Target, a DUF503 domain-containing protein from Sporosarcina: MIVFAEFSFIIPMAASLKDKRAVLRRMIDRVKNGYNVSISELDHQNLWQRTTLGVAAVASSTEAAEREIRRVQKFLESNPEWQMTEVQIDYVR

Starting binder, a nanobody: QVQLVESGGGLVQAGGSLTLSCVASGRTLFFLYMGWFRQAPGKEREFVAAIKWSIGTTNYADSVKGRFTISRDDAKNTVYLQMNSLKPEETAVYYCAASTTGYDVEDPSEYKYWGQGTQVTVSS

The predicted pose of the binder on its target:
């Protein structure tokens, strides 16, 4: 089963693309190391203060995939450097 | 399909207390906020309180700060509103709501899912 989430953020204190990319790289690396998911920036690559991350979980059940996505959401939202502004969930399989 | 069901409303004397509950059920319980709004007859729906679904950060309308407390039980997918020192002007239908956006937590248009409401009546 595959659950796909899109998480959108604003990064109000970013003053450059370099500042934004530092936040993204750190958070993406932590997700890759701590959770069984695939993660990538999907949109707003050229904007300083916005990003959308895509996160996909594969598991033997929908419930297990959802649980992993929920853990990633909690981790991402706990970062004070950004504010999550949107959550969208798709059940791919 | 997400369903929100409120409970705990009723009649209470001014200065009294009441606890509202909202149970979320369904397959896609991925929210940014759950919160409470209220609507008195002839008035617009007004923000009361919200809590971030994942991390528990809270927001309150100025009129209820210090008297109302929003909280959450993760295991039960339930949000509570503890209302203390209630005033007659707080008589309203109280609605539970959940959002998938978070640009303005006090704006009802941010909230995709709504319960049917529970009546709170505060008598003098």
């Amino acid at each position: 089963m595959i659950v796909f989430a899109e998480f959108s953020f604003i990064i109000p204190m970013a003053a450059s693309l370099k500042d934004k990319r530092a936040v993204l790289r750190r958070m993406i690396d932590r997700v890759k190391n701590g959770y069984n998911v695939s993660i990538s920036e999907l949109d707003h690559q050229n904007l300083w203060q916005r990003t959308t991350l895509g996160v996909a979980a594969v598991a033997s059940s929908t419930e297990a995939a959802e649980r992993e996505i929920r853990r990633v959401q909690k981790f991402l939202e706990s970062n004070p450097e950004w504010q999550m502004t949107e959550v969208q969930i798709d059940y791919v399989r | 399909q997400v369903q929100l069901v409120e409970s705990g409303g009723g009649l209470v004397q001014a200065g009294g207390s009441l606890t509202l509950s909202c149970v979320a059920s369904g397959r896609t319980l991925f929210f940014l906020y759950m919160g409470w709004f209220r609507q008195a007859p002839g008035k617009e729906r007004e923000f009361v309180a919200a809590i971030k679904w994942s991390i528990g950060t809270t927001n309150y309308a100025d009129s209820v700060k210090g008297r109302f407390t929003i909280s959450r039980d993760d295991a039960k997918n339930t949000v509570y509103l503890q209302m203390n020192s209630l005033k007659p002007e707080e008589t309203a239908v109280y609605y539970c709501a959940a959002s998938t956006t978070g640009y303005d937590v006090e704006d009802p248009s941010e909230y995709k899912y709504w319960g049917q409401g529970t009546q709170v009546t505060v008598s003098s």

The site spans a target helix, which presents Glu66, Ile69, Arg70, Gln73, Lys74 and Glu77, and strand residues from Gln83 to Tyr91. The binder's CDR1 touches both elements, CDR2 meets the helix, and CDR3 pairs its backbone with target Thr85 and Val87. Numbering is sequential along each chain and follows no antibody scheme. All structures and binding effects described here come from computation, not measurement.

The first candidate changes binder Thr28 to Gly and Thr101 to Val, and is predicted to enhance binding. Thr28 rests against target Tyr91, whereas Gly28 hydrogen-bonds to it through the backbone, and binder Arg27 now lies against that tyrosine. Val101 keeps the contact with target Glu86. Glycine may let the loop settle closer, although neither substitution is tested alone. Both are carried forward in the parent sequence, the best design so far.

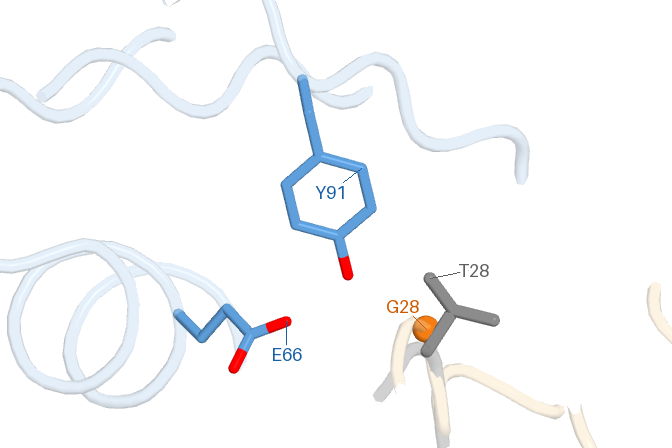
Thr28 to Gly near target Glu66 and Tyr91, with the old side chain in gray, the new in orange and target residues in blue. In every panel, a dashed line is a polar contact in that particular model; the discussion ignores those that don't recur across predictions.

When binder Phe31 is changed to Pro, predicted affinity falls. The backbone hydrogen bond to target Gln73 survives, but binder Ser54 switches its hydrogen bond from target Gln73 to Glu77. Proline's rigidity, or the missing aromatic ring, may alter how the loops sit.

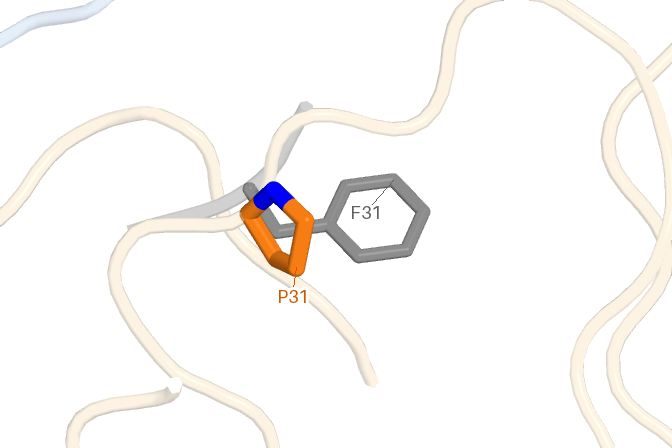
Phe31 to Pro in the binder.

With Leu32 to Tyr and Ser54 to Ile in place, the binder is expected to bind far worse. In the parent sequence, Leu32 nestles against target Met84 through Val87, while Ser54 bonds to target Gln73 and touches Lys74. The candidate cannot be placed reliably on the target, so crowding by either larger side chain is only an inference.

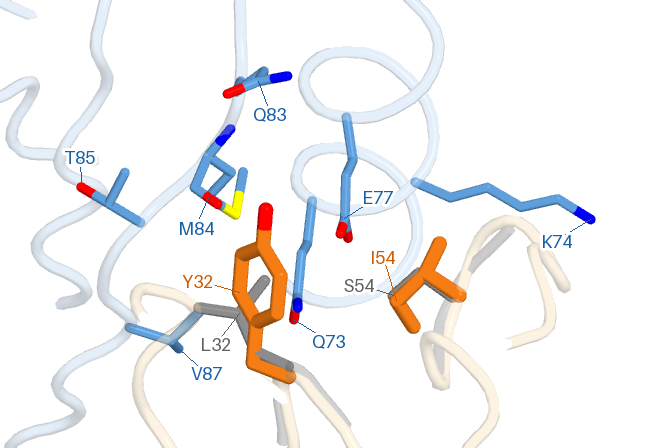
Leu32 to Tyr and Ser54 to Ile, overlaid on the parent pose near target Gln73, Lys74, Met84 and Val87.

Changing binder Leu29 to Arg and Phe30 to His is likely to be strongly detrimental to binding. Leu29 only grazes target Arg70, and Arg29 finds no lasting partner. His30 retains target Glu66, Arg70 and Ile89 but loses Ile69, and binder Ser54 gains a bond to target Glu77. A polar ring may suit the isoleucine patch poorly, though Arg29 could also contribute.

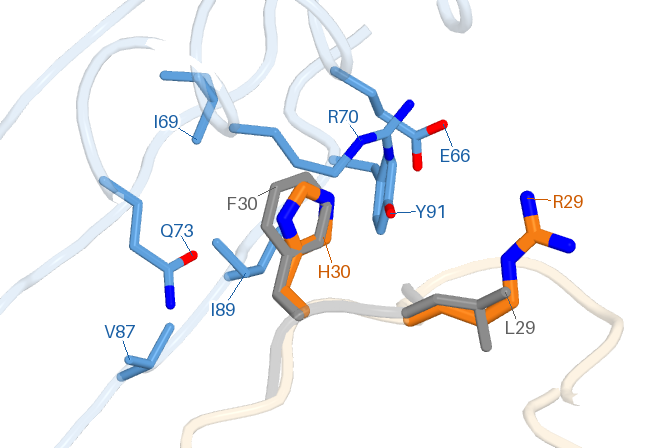
Leu29 to Arg and Phe30 to His, with target Glu66, Ile69, Arg70 and Ile89.

The next candidate pairs binder Ser54 to Gln with Thr100 to Asn, and the prediction is reduced binding. Gln54 lies against target Gln73 and Lys74 without serine's hydrogen bond. Asn100 keeps the backbone pairing with target Val87 and adds a bond to that backbone. The loss at the helix may outweigh this gain, but the effects are not separated.

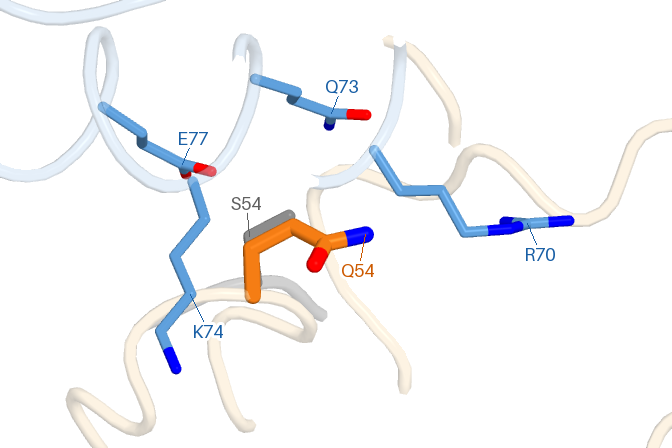
Ser54 to Gln, with target Arg70, Gln73, Lys74 and Glu77.

The binder is next modified through Lys52 to Asn and Thr100 to Trp, and its computed affinity drops. The salt bridge from position 52 to target Glu77 becomes a hydrogen bond, while Trp100 stays paired with target Val87 and also leans on it. Binder Phe31 and Ser54 lose their bonds to target Gln73, with Ser54 turning to Glu77. A looser hold on the helix is a possible cause.

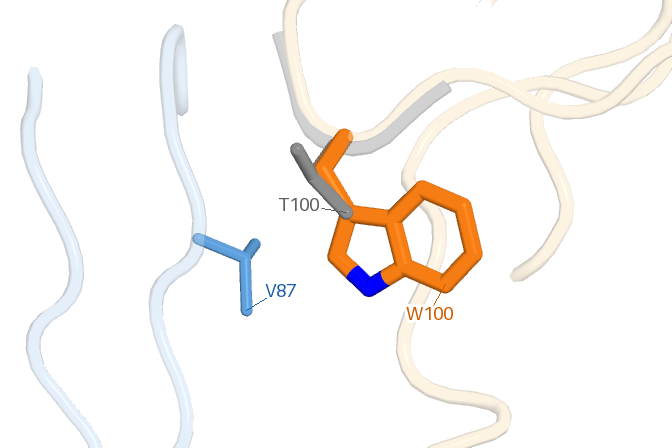
Thr100 to Trp beside target Val87.

Carrying Gly28 to Pro and Ser54 to Arg, the binder is modelled as binding much worse. No dependable pose emerges, so the fate of the parent's bonds to target Tyr91 and Gln73 is unknown. Proline restricts a flexible backbone and arginine adds bulk and charge, either of which could be disruptive.

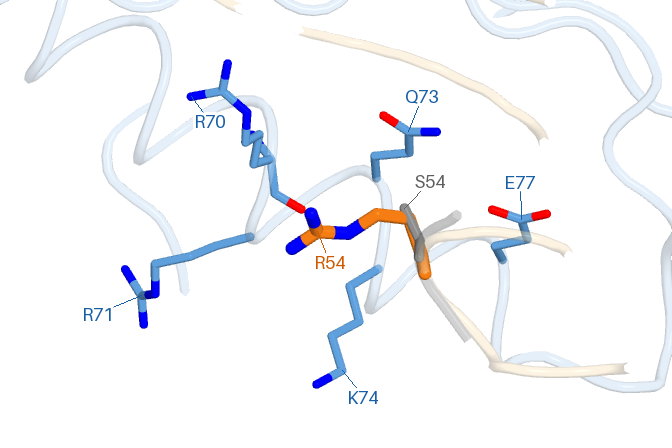
Ser54 to Arg from the paired substitution, overlaid on the parent pose near target Arg70, Gln73 and Lys74.

Binder Ser54 to Arg alone is also likely to be highly detrimental relative to the parent sequence. The pose is again unresolved, so this substitution suffices for a large loss, and the effect of Pro28 remains unknown. Arginine is plausibly too long for serine's place beside target Gln73, and may be repelled by target Arg70 and Lys74.

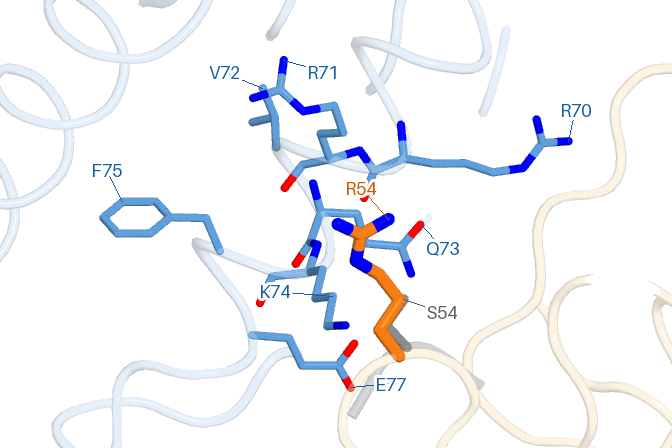
Ser54 to Arg alone, overlaid on the parent pose near target Arg70, Gln73, Lys74 and Glu77.

For binder Val105 to Ile with Glu110 to Gln, the prediction is essentially no effect on binding. Neither CDR3 position holds a consistent contact with the target before or after, which fits the result. The substitutions are not retained.

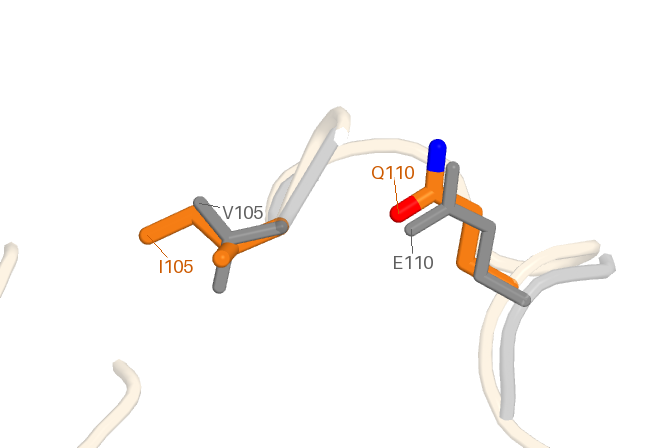
Val105 to Ile and Glu110 to Gln in the binder.

On changing binder Phe30 to Leu and Phe31 to Gly, modelled affinity falls sharply. Leu30 keeps target Ile69, Arg70 and Ile89 but no longer reaches Glu66. Gly31 preserves the backbone bond to target Gln73, against which binder Ser54 now also rests. These modest shifts hardly explain so large a loss; glycine may leave the loop too mobile.

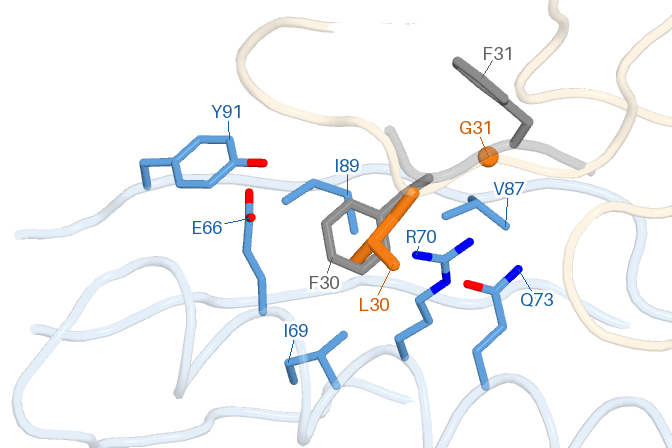
Phe30 to Leu and Phe31 to Gly, with target Glu66, Ile69, Gln73 and Ile89.

With Phe30 to Leu and Ser54 to Asn, the binder is expected to bind about as well as the parent sequence, which is kept. Leu30 trades target Glu66 for Phe7, while the backbones of binder Gly28 and Leu29 bond to Glu66. Asn54 still touches target Lys74 but bonds to Glu77 in place of Gln73, and binder Lys52 keeps contact with Glu77 without its salt bridge. Leucine is thus tolerated in this setting, which points toward Gly31 in the preceding loss without proving it.

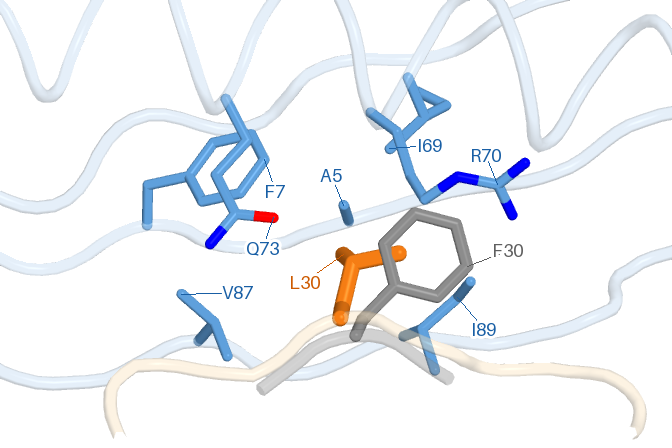
Phe30 to Leu, with target Phe7, Ile69, Arg70 and Ile89.

Binder Lys52 to Ser is likely neutral for binding. The salt bridge to target Glu77 gives way to a glancing contact, suggesting that this charge pair adds little, as is common when water competes for both partners. The parent sequence keeps Lys52.

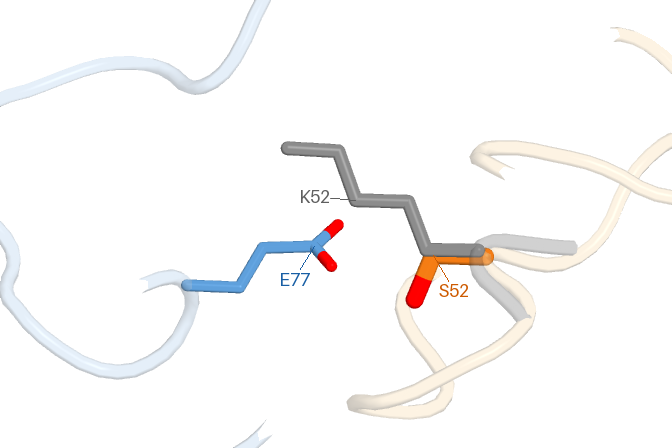
Lys52 to Ser beside target Glu77.

A candidate with binder Leu32 to Arg and Thr100 to Ala is predicted to reduce binding greatly. Both original residues engage the target strand, Leu32 by packing and Thr100 by backbone pairing with Val87, and their replacements yield no trustworthy pose. A long, charged side chain may fit badly beside target Met84 and Val87, although alanine's weaker preference for an extended backbone could also matter.

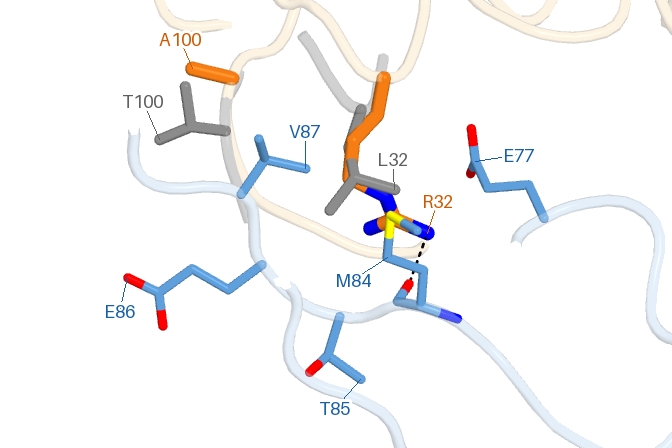
Leu32 to Arg and Thr100 to Ala, with target Glu77 and Met84 through Val87.

Modifying the binder through Phe31 to Tyr lowers its predicted affinity. The backbone bond to target Gln73 remains, and binder Ser54 gains a bond to target Glu77. These contacts do not explain why the added hydroxyl is unfavorable.

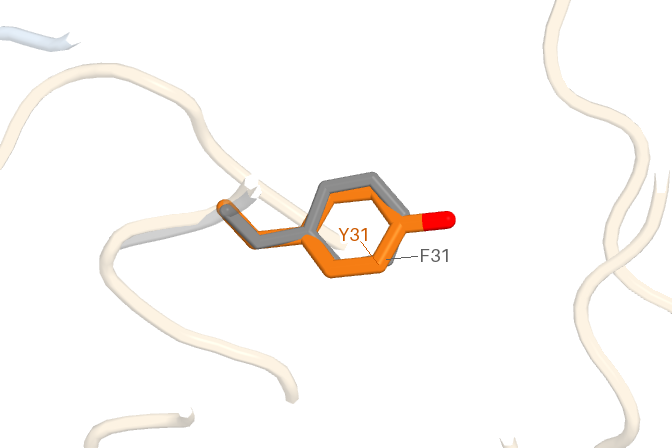
Phe31 to Tyr in the binder.

With Gly28 to Asp in place, the binder is computed to bind worse. Asp28 keeps the backbone bond to target Tyr91 and adds side-chain bonding and packing there. The extra contacts may be outweighed by a negative charge near target Glu66, or by the loss of glycine's backbone freedom.

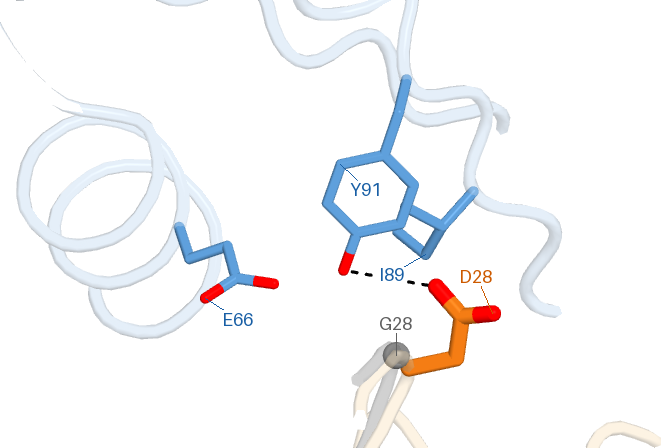
Gly28 to Asp, with target Glu66, Ile89 and Tyr91.

Binder Leu32 to Ile is likely beneficial for binding relative to the parent sequence. Ile32 covers the same target stretch, Met84 through Val87. Elsewhere, binder Ser54, Ile55 and Thr100 gain packing against target Gln73, Lys74 and Val87, respectively, while binder Val101 leaves target Glu86. Branching nearer the backbone may seat the surrounding loops more snugly without changing size or polarity. The substitution is carried forward.

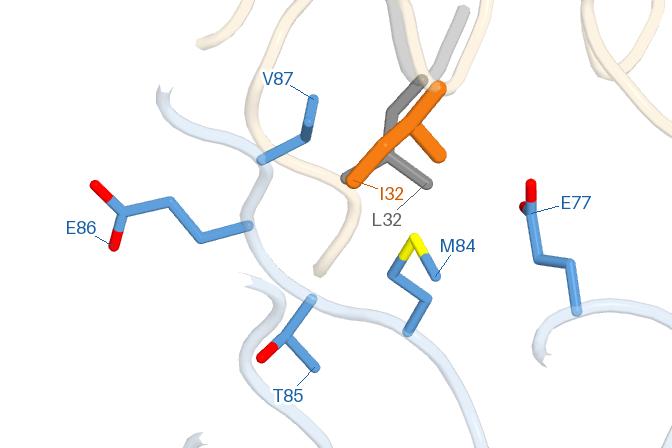
Leu32 to Ile, with target Glu77 and Met84 through Val87.

The best design overall combines Thr28 to Gly, Leu32 to Ile and Thr101 to Val, and is predicted to bind far better than the starting nanobody, with a confidently modelled interface.

Final sequence: QVQLVESGGGLVQAGGSLTLSCVASGRGLFFIYMGWFRQAPGKEREFVAAIKWSIGTTNYADSVKGRFTISRDDAKNTVYLQMNSLKPEETAVYYCAASTVGYDVEDPSEYKYWGQGTQVTVSS

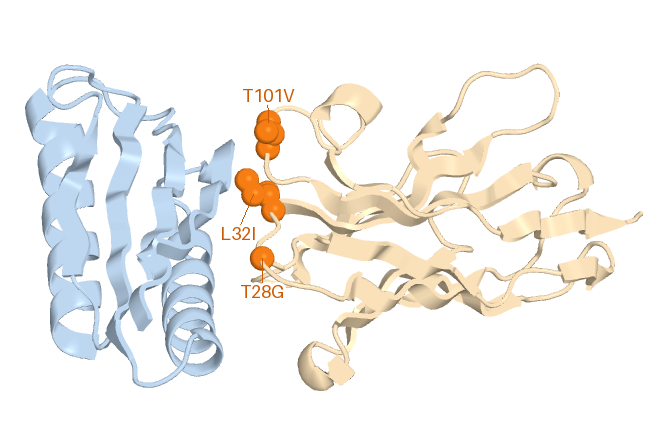
The final complex, with the target in pale blue, the binder in pale orange and side chains that differ from the start as orange spheres.

Against this target, the predictions favor a binder that holds helix and strand together. Along the strand, they favor an aliphatic residue at binder position 32, with isoleucine the best of those tried, and backbone pairing from binder Thr100 and Gly102 to target Val87 and Thr85. Beside target Tyr91, glycine is preferred to aspartate at binder position 28, though its gain over threonine is seen only together with Val101. Toward the helix, they favor a hydrophobic side chain at binder position 30 against target Ile69 and Ile89, phenylalanine at 31, and a small polar residue at 54 near target Gln73. The salt bridge from binder Lys52 appears dispensable. Arginine at 54, aspartate at 28, and proline or tyrosine at 31 are each disfavored on their own. Tyrosine or arginine at 32, histidine at 30, glycine at 31, and isoleucine or glutamine at 54 also warrant caution, on the weaker evidence of paired substitutions.